# Reading an antibody interface on a DUF2922 protein

Let's begin with the surface our antibody covered. It took in one face of a helix, the neighboring strands and nearby loops, mixing hydrophobic side chains with charged ones. It belonged to a DUF2922 domain-containing protein from Natranaerobiales.

The target sequence: MVREYLQMIFKNANDGNFTLTIYDPREDITEEEVDGVMDEILASGVFVTPGGELKSKAAARIVTREVNTVVEY

The starting antibody Fv: VH: QITLKESGPTLVKPTQTLTLTCTFSGFSLSTSGVDGSWIRQPPGKALEWLASISYNGNEYNNPSLKSRLTVTKDTSKNQVVLTMTNMDPVDTATYYCARLLTVYGLSSAFDVWGQGTLVTVSS VL: DIQMTQSPSSLSTSVGDRVTITCRASQGIFKSLAWYQQKPGKAPKLLIYAASKLQSGVASRFSGSGSGTDFTFTISSLQPEDVATYFCQQDLEIPYTFGQGTKLEIK

Predicted starting complex, target first:
Amino acid sequence: MVREYLQMIFKNANDGNFTLTIYDPREDITEEEVDGVMDEILASGVFVTPGGELKSKAAARIVTREVNTVVEY
Amino acid sequence: QITLKESGPTLVKPTQTLTLTCTFSGFSLSTSGVDGSWIRQPPGKALEWLASISYNGNEYNNPSLKSRLTVTKDTSKNQVVLTMTNMDPVDTATYYCARLLTVYGLSSAFDVWGQGTLVTVSS
Amino acid sequence: DIQMTQSPSSLSTSVGDRVTITCRASQGIFKSLAWYQQKPGKAPKLLIYAASKLQSGVASRFSGSGSGTDFTFTISSLQPEDVATYFCQQDLEIPYTFGQGTKLEIK
């Protein structure tokens, strides 16, 4: 089983992380598309976290997870 | 032209398992950014998302129903299959299949729907 | 789960009038919102995605706006064929959730 997801990671006012996750993202997404969406999210100010409003972009990652079962009981 | 068609029983008894098949035409279920989805609507009530299966074959279920739901995909037949166990009269609804299309990284929408099939759960 | 609250629940107005329907999310969803039209006995039809983007083949009298928690759907000049139930849906996170709908009628 292989699973992919896009993490868009932001810093809040207390320098903590806030992550938005897209499961099974399109194969053709680009750095420019993701960066642009993250800029729009910051400018919008619509996400407020326990550590305050989002202040900056930290990272965007494609995470691939693979689970191979060795034994099942 | 993209079409979706639901098929399966229209009447089930309480406790039985419902199996519905959605056949997709005009595009491939292997297309990146496309999920096959099941949504139901009880008579006179709001739509409820049940489950989706991604182009990668990953299943996503409504947590309130996840112990009862299985969605599988057969890409060679271009079909998505819903299995729902332990049916109850409250599950009486029109069941729709729909295509969930990811449009711009974060945004998705159910852009094409089947005509729906009414499933009645009654003794 | 993100709850979607629509208002009004029903609306009766005249051909040519401007129609406004609102949708509120229980938490911020940025622009992850779609609007659908459902006519009696028919499947829903996508009108608006990403809060404000018009689906291909949909008439330009339909529009959407909003970001965060408060969203608005507008029909600029109501036509007879617009008699339907309209509802919003958030696509930010599972479970995807729908508003209860607004039934639109013509007087």

I'll prefix heavy-chain residues with H: and light-chain residues with L:, leaving target residues bare, all numbered sequentially along each chain. Every structure and outcome came from comparing computed models, and nothing was measured.

At the start, CDR-H2 gathered around D24, CDR-H3 reached R26, I22 and V37, and L:F30 lay against the end of the helix. Each variant was built on the best design so far, which I'll call the template.

## H:V103E

Relative to the template, H:V103E weakened the predicted association. This CDR-H3 valine had only grazed R26. You might expect glutamate to pair with that arginine, but the variant could not be placed reliably, so the contacts offered no explanation.

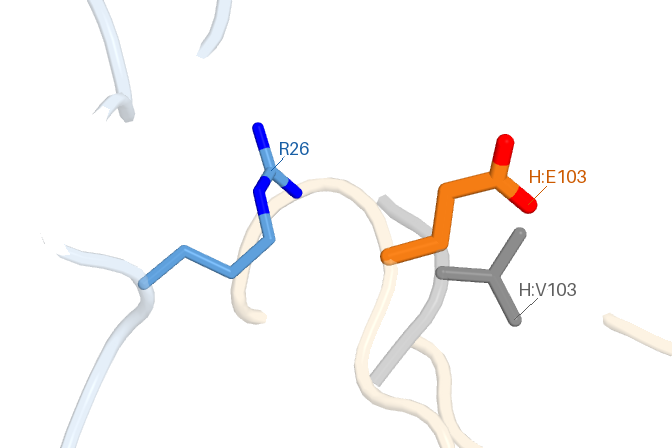
H:V103E beside R26, with the old side chain in gray, the new one in orange and the target in blue. Here and below, any dashes link polar atoms that lie close in one sampled model; the description keeps to bonds found in a majority of the models.

## H:S54G, H:Y60F and L:G28I

The model said H:S54G, H:Y60F and L:G28I together greatly weakened the interface. H:S54 had hydrogen-bonded to D24, H:Y60 to both R3 and D24, and L:G28 had brushed V46 and F47. No dependable pose emerged. Removing hydroxyls around D24 was a plausible cost, though I can't apportion the blame.

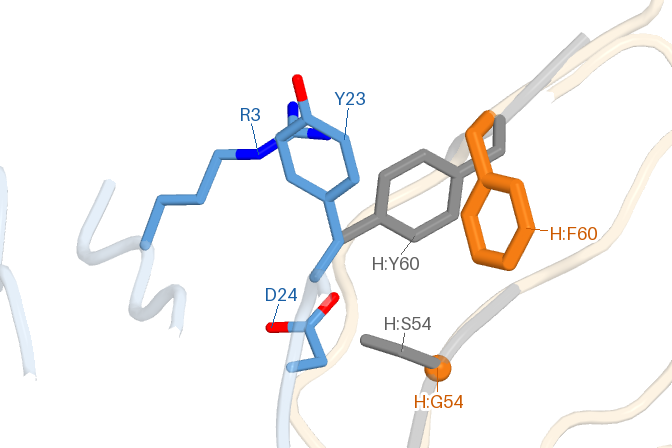
H:Y60F and H:S54G, laid onto the earlier design's pose, with R3, Y23 and D24.

## H:Y104H

If H:Y104H were made, binding would be expected to stay about the same. The tyrosine had skimmed E40, and the histidine skimmed E33 instead. One marginal contact replaced another, and the starting design remained the template.

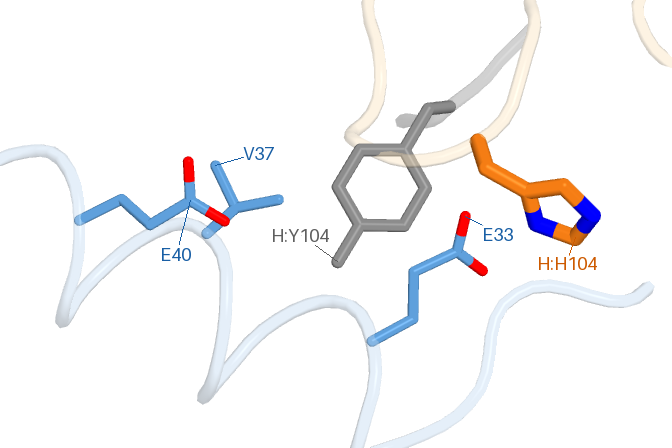
H:Y104H with E33, V37 and E40.

## H:G105V

Predicted binding after H:G105V was far stronger. Glycine had hardly reached E33. Valine settled against L6 and M8 on a strand and E33 and V37 on the helix, while its backbone hydrogen-bonded to E33.

My reading is that the branched, nonpolar side chain filled a space between strand and helix that glycine had left empty. It may also have stiffened CDR-H3, since valine allows fewer backbone conformations. This variant became the template.

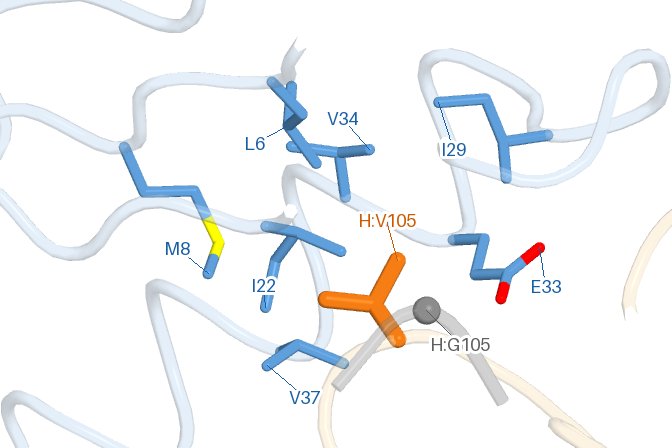
H:G105V among L6, M8, I22, I29, E33, V34 and V37.

## H:S54D, H:Y55V and H:Y104I

Think of H:S54D, H:Y55V and H:Y104I as a large predicted downgrade. In the template, H:S54 bonded to D24, H:Y55 lay against D24 and E27 while bonding to the P25 backbone, and H:Y104 rested on E33. The variant's placement was uncertain. I suspect that aspartate repelled D24 and that valine was too short to stand in for the H:Y55 ring.

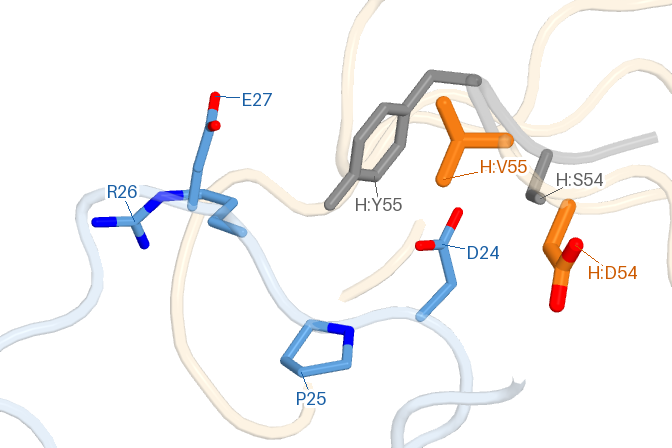
H:Y55V and H:S54D beside D24, P25, R26 and E27.

## H:T102Q

Compared with the template, H:T102Q strengthened the modelled association. Threonine had simply leaned on R26. Glutamine contacted P25 and R26 and hydrogen-bonded to the backbones of D24 and R26, while H:V105 picked up I29 and V34. The longer side chain apparently carried its amide within reach of the target loop's main chain. The mutation was carried forward.

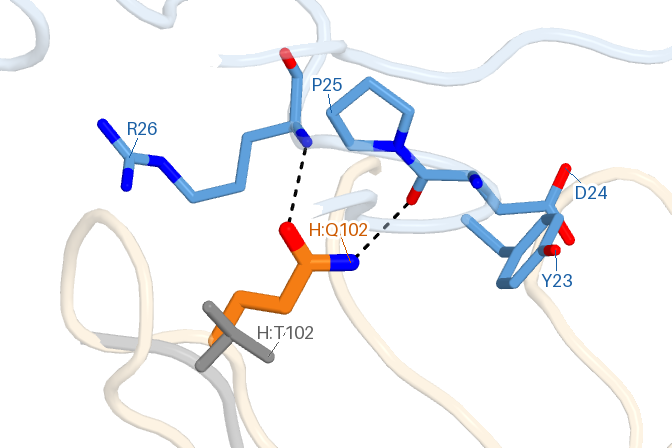
H:T102Q with Y23, D24, P25 and R26.

## H:V103L, H:Y104S and L:S32N

According to the model, H:V103L, H:Y104S and L:S32N left the interface about as strong. Leucine grazed R26 as valine had, and neither L:S32 nor L:N32 held a lasting contact. H:S104 traded the tyrosine's packing on E33 and V37 for a backbone bond to R26. Nearby, H:L106 gained V37, but contacts with M8 and the H:V105 bond to E33 disappeared. Gains and losses may have cancelled, and the template stayed.

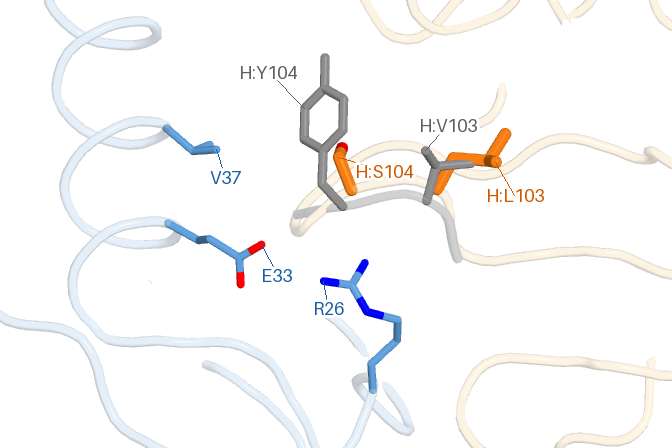
H:Y104S and H:V103L with R26, E33 and V37.

## L:F30R

Were L:F30R made, the model would expect binding to be badly compromised. This CDR-L1 phenylalanine had nestled against E40, I41, S44 and F47. Arginine touched V37, E40, I41 and V46 and formed a salt bridge with E40, but let go of S44 and F47. Notice the trade: a charge pair seemed a poor substitute for an aromatic ring on this largely hydrophobic patch.

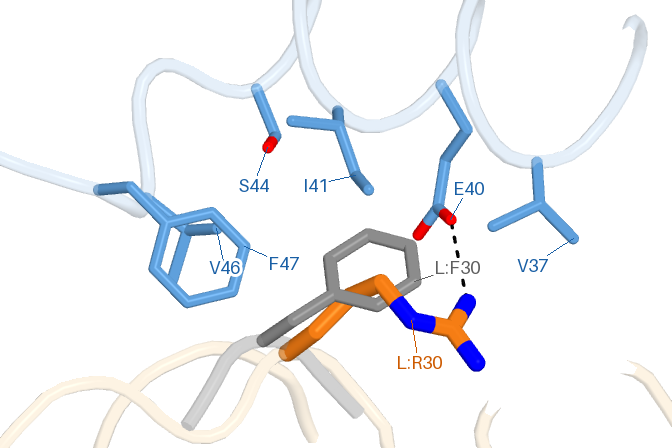
L:F30R against V37, E40, I41, S44, V46 and F47.

## L:L92F

Computed binding after L:L92F was about the same. In CDR-L3, phenylalanine kept the leucine's contact with F47 and added L20. That extra contact brought no clear benefit, so the template kept leucine.

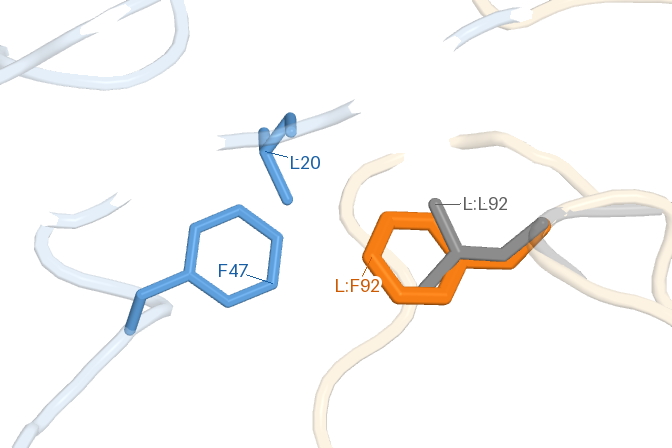
L:L92F with L20 and F47.

## H:Y104D

Think of H:Y104D as roughly neutral for predicted binding. Aspartate gave up the packing on E33 and V37 and only brushed R26. H:V105 also lost its bond to E33, and H:L106 its contact with M8. The contacts didn't explain why this cost so little. The template was unchanged.

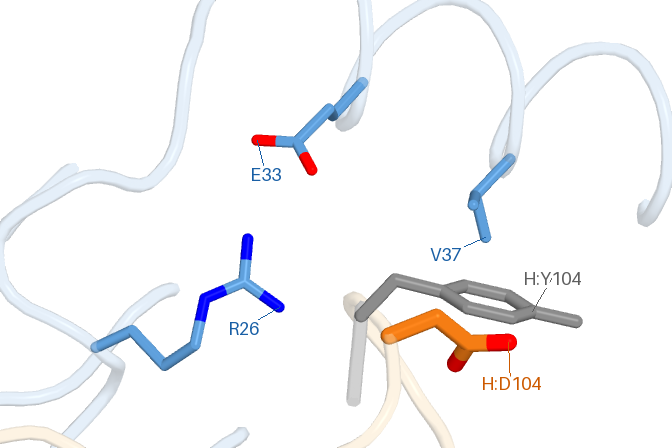
H:Y104D with R26, E33 and V37.

## H:S54N, H:N58V and L:G28A

Against the template, H:S54N, H:N58V and L:G28A weakened the predicted association. H:N54 still bonded to D24, but H:V58 could not, and rested on R3 instead. H:N56 lost its D24 bond too, H:Y55 lost its hold on D24 and P25, and the acidic H:D35 came close to D24.

There were gains: L:A28 met F47, H:L106 met V37, and the H:E59 backbone bonded to R3. They apparently failed to offset the disruption around D24.

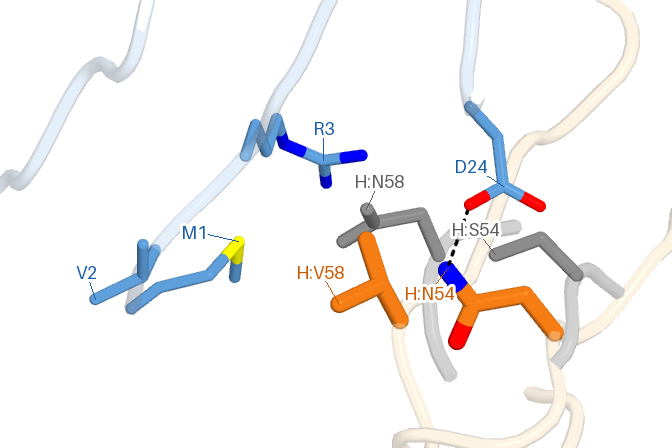
H:N58V and H:S54N with M1, V2, R3 and D24.

## H:Y104R

The model said H:Y104R left interface strength essentially intact. Arginine exchanged packing on E33 and V37 for a salt bridge with E40, and was not retained. Both charges had now been tolerated here, suggesting that little depended on this side chain.

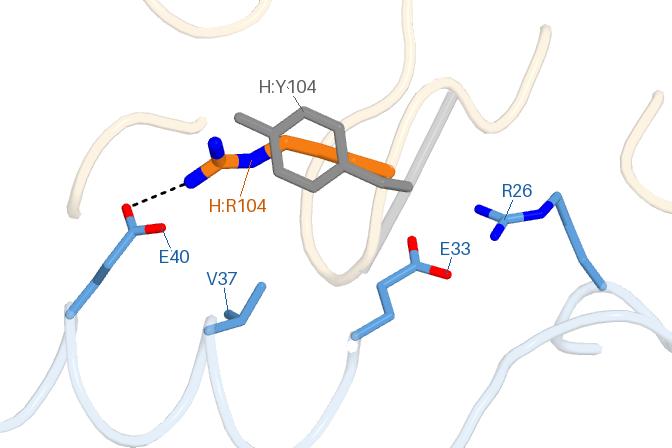
H:Y104R with R26, E33, V37 and E40.

## H:Y60D, H:V103F and H:Y104H

If H:Y60D, H:V103F and H:Y104H were made together, binding would be expected to improve. H:D60 replaced the tyrosine's hydrogen bonds and packing around R3, Y23 and D24 with a salt bridge to R3. The backbones of H:F103 and H:Q102 gained bonds to R26, while H:H104 only skimmed R26 and E33. H:N56 lost its bond to D24, and H:V105 its contact with V34.

The salt bridge or the backbone bonds could have been responsible, but this variant couldn't separate them. All three mutations entered the template.

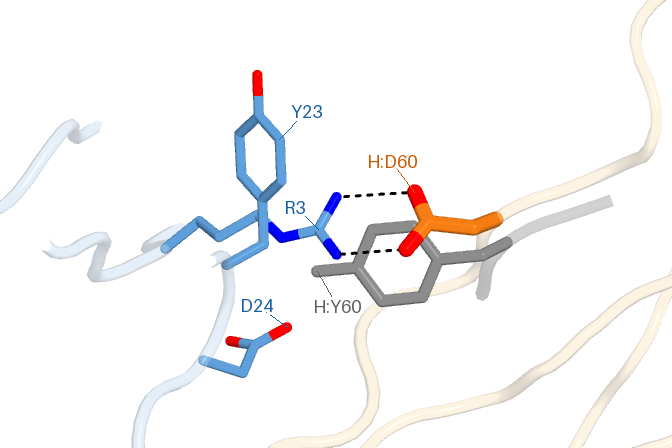
H:Y60D with R3, Y23 and D24.

## H:S32L, H:S54G and H:F103K

Modelled binding after H:S32L, H:S54G and H:F103K was far weaker. H:L32 still touched E27 but lacked the serine's bond to its backbone. H:G54 lost D24, H:Y55 and H:N58 lost packing on that loop, and H:D60 sat near the like-charged D24. H:K103 kept the backbone bond to R26, so the missing serine hydroxyls seemed the likelier cause.

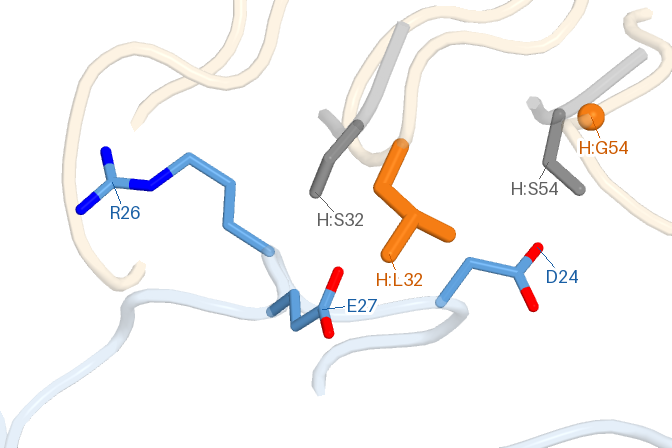
H:S32L and H:S54G with D24, R26 and E27.

## H:G33L, H:Q102Y and H:L106V

Think of H:G33L, H:Q102Y and H:L106V as a steep downgrade in computed binding. H:L33 merely brushed R26, E27 and D28. H:Y102 leaned on R26 without any of the glutamine's hydrogen bonds, and H:V106 kept I22 but exchanged M8 for V37. Elsewhere, H:V105 lost I22, packing around D24 loosened, and H:D60 approached that acid. The lost bonds plausibly mattered, though no mutation was tested alone.

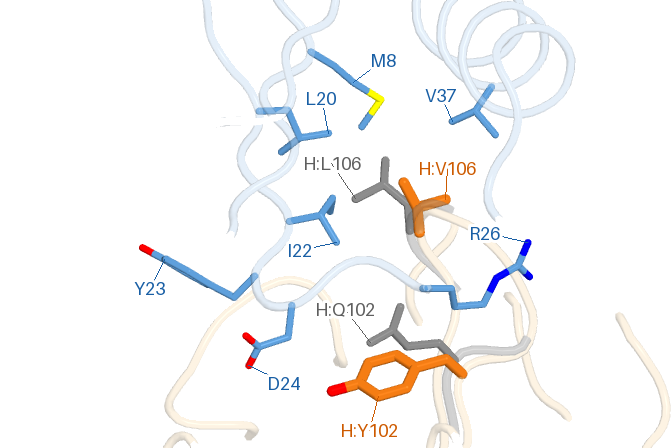
H:L106V and H:Q102Y with target residues including M8, I22, D24, R26 and V37.

## H:S54R, H:N56I and H:F103M

Relative to the template, H:S54R, H:N56I and H:F103M weakened the computed association. H:R54 touched D24 without the serine's hydrogen bond and brought positive charge close to R3. H:I56 packed against D24, while H:M103 and H:Q102 no longer bonded to R26 through their backbones. Added packing seemingly could not make up for the lost polar contacts.

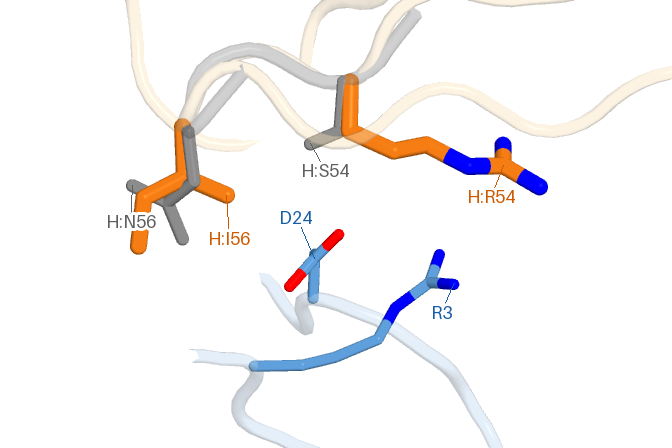
H:S54R and H:N56I with R3 and D24.

## H:L106D

The model said H:L106D weakened the interface. Leucine had lain against M8 and I22. Aspartate contacted V37 instead, and neighboring H:V105 lost M8 and I22 as well. A carboxylate is costly to remove from water, and these nonpolar side chains probably offered it little in return.

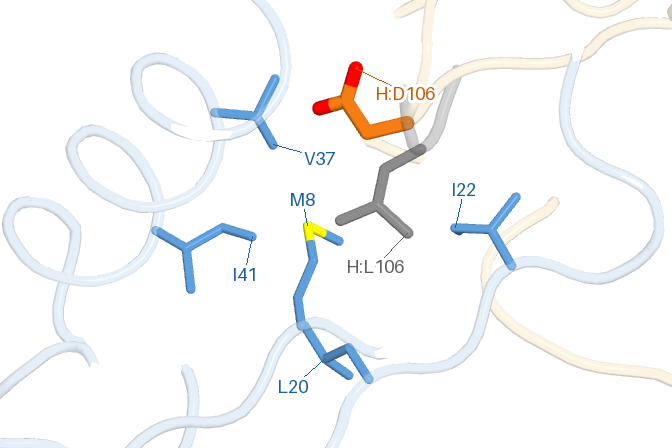
H:L106D with M8, L20, I22, V37 and I41.

## H:Y60D, H:T102Q, H:V103F, H:Y104H and H:G105V together

The best design of the series carried these five heavy-chain mutations and an unchanged light chain. Its predicted binding was far better than the start's, and its interface was modelled with confidence.

Its sequence: VH: QITLKESGPTLVKPTQTLTLTCTFSGFSLSTSGVDGSWIRQPPGKALEWLASISYNGNEDNNPSLKSRLTVTKDTSKNQVVLTMTNMDPVDTATYYCARLLQFHVLSSAFDVWGQGTLVTVSS VL: DIQMTQSPSSLSTSVGDRVTITCRASQGIFKSLAWYQQKPGKAPKLLIYAASKLQSGVASRFSGSGSGTDFTFTISSLQPEDVATYFCQQDLEIPYTFGQGTKLEIK

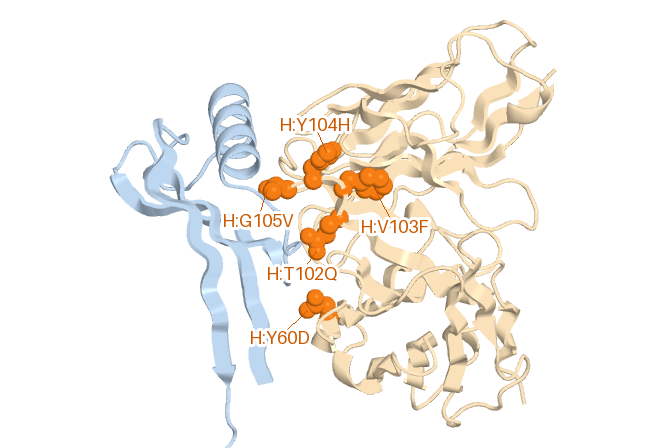
The whole final complex, with the target in pale blue, the binder in pale orange and side chains that differ from the start as orange spheres.

So what did this target want from a binder? First, the predictions favored nonpolar side chains on its hydrophobic surface: valine at H:105 between strand and helix, leucine at H:106 against M8 and I22, and an aromatic ring at L:30 beside I41 and F47. Single mutations supported each choice, arguing against glycine at H:105, aspartate at H:106 and arginine at L:30.

Second, they favored hydrogen-bonding partners along the loop from D24 to E27. Glutamine at H:102 had the cleanest evidence. The case for H:S32, H:S54, H:Y55 and H:N58 rested on combined mutations, as did that for H:D60 opposite R3 and for H:F103. By contrast, H:104 accepted very different side chains, and L:92 took leucine or phenylalanine.

If you design against this surface, the predictions advise avoiding glutamate at H:103, keeping charge off the hydrophobic patches even when a salt bridge is on offer, and preserving the small polar side chains around D24.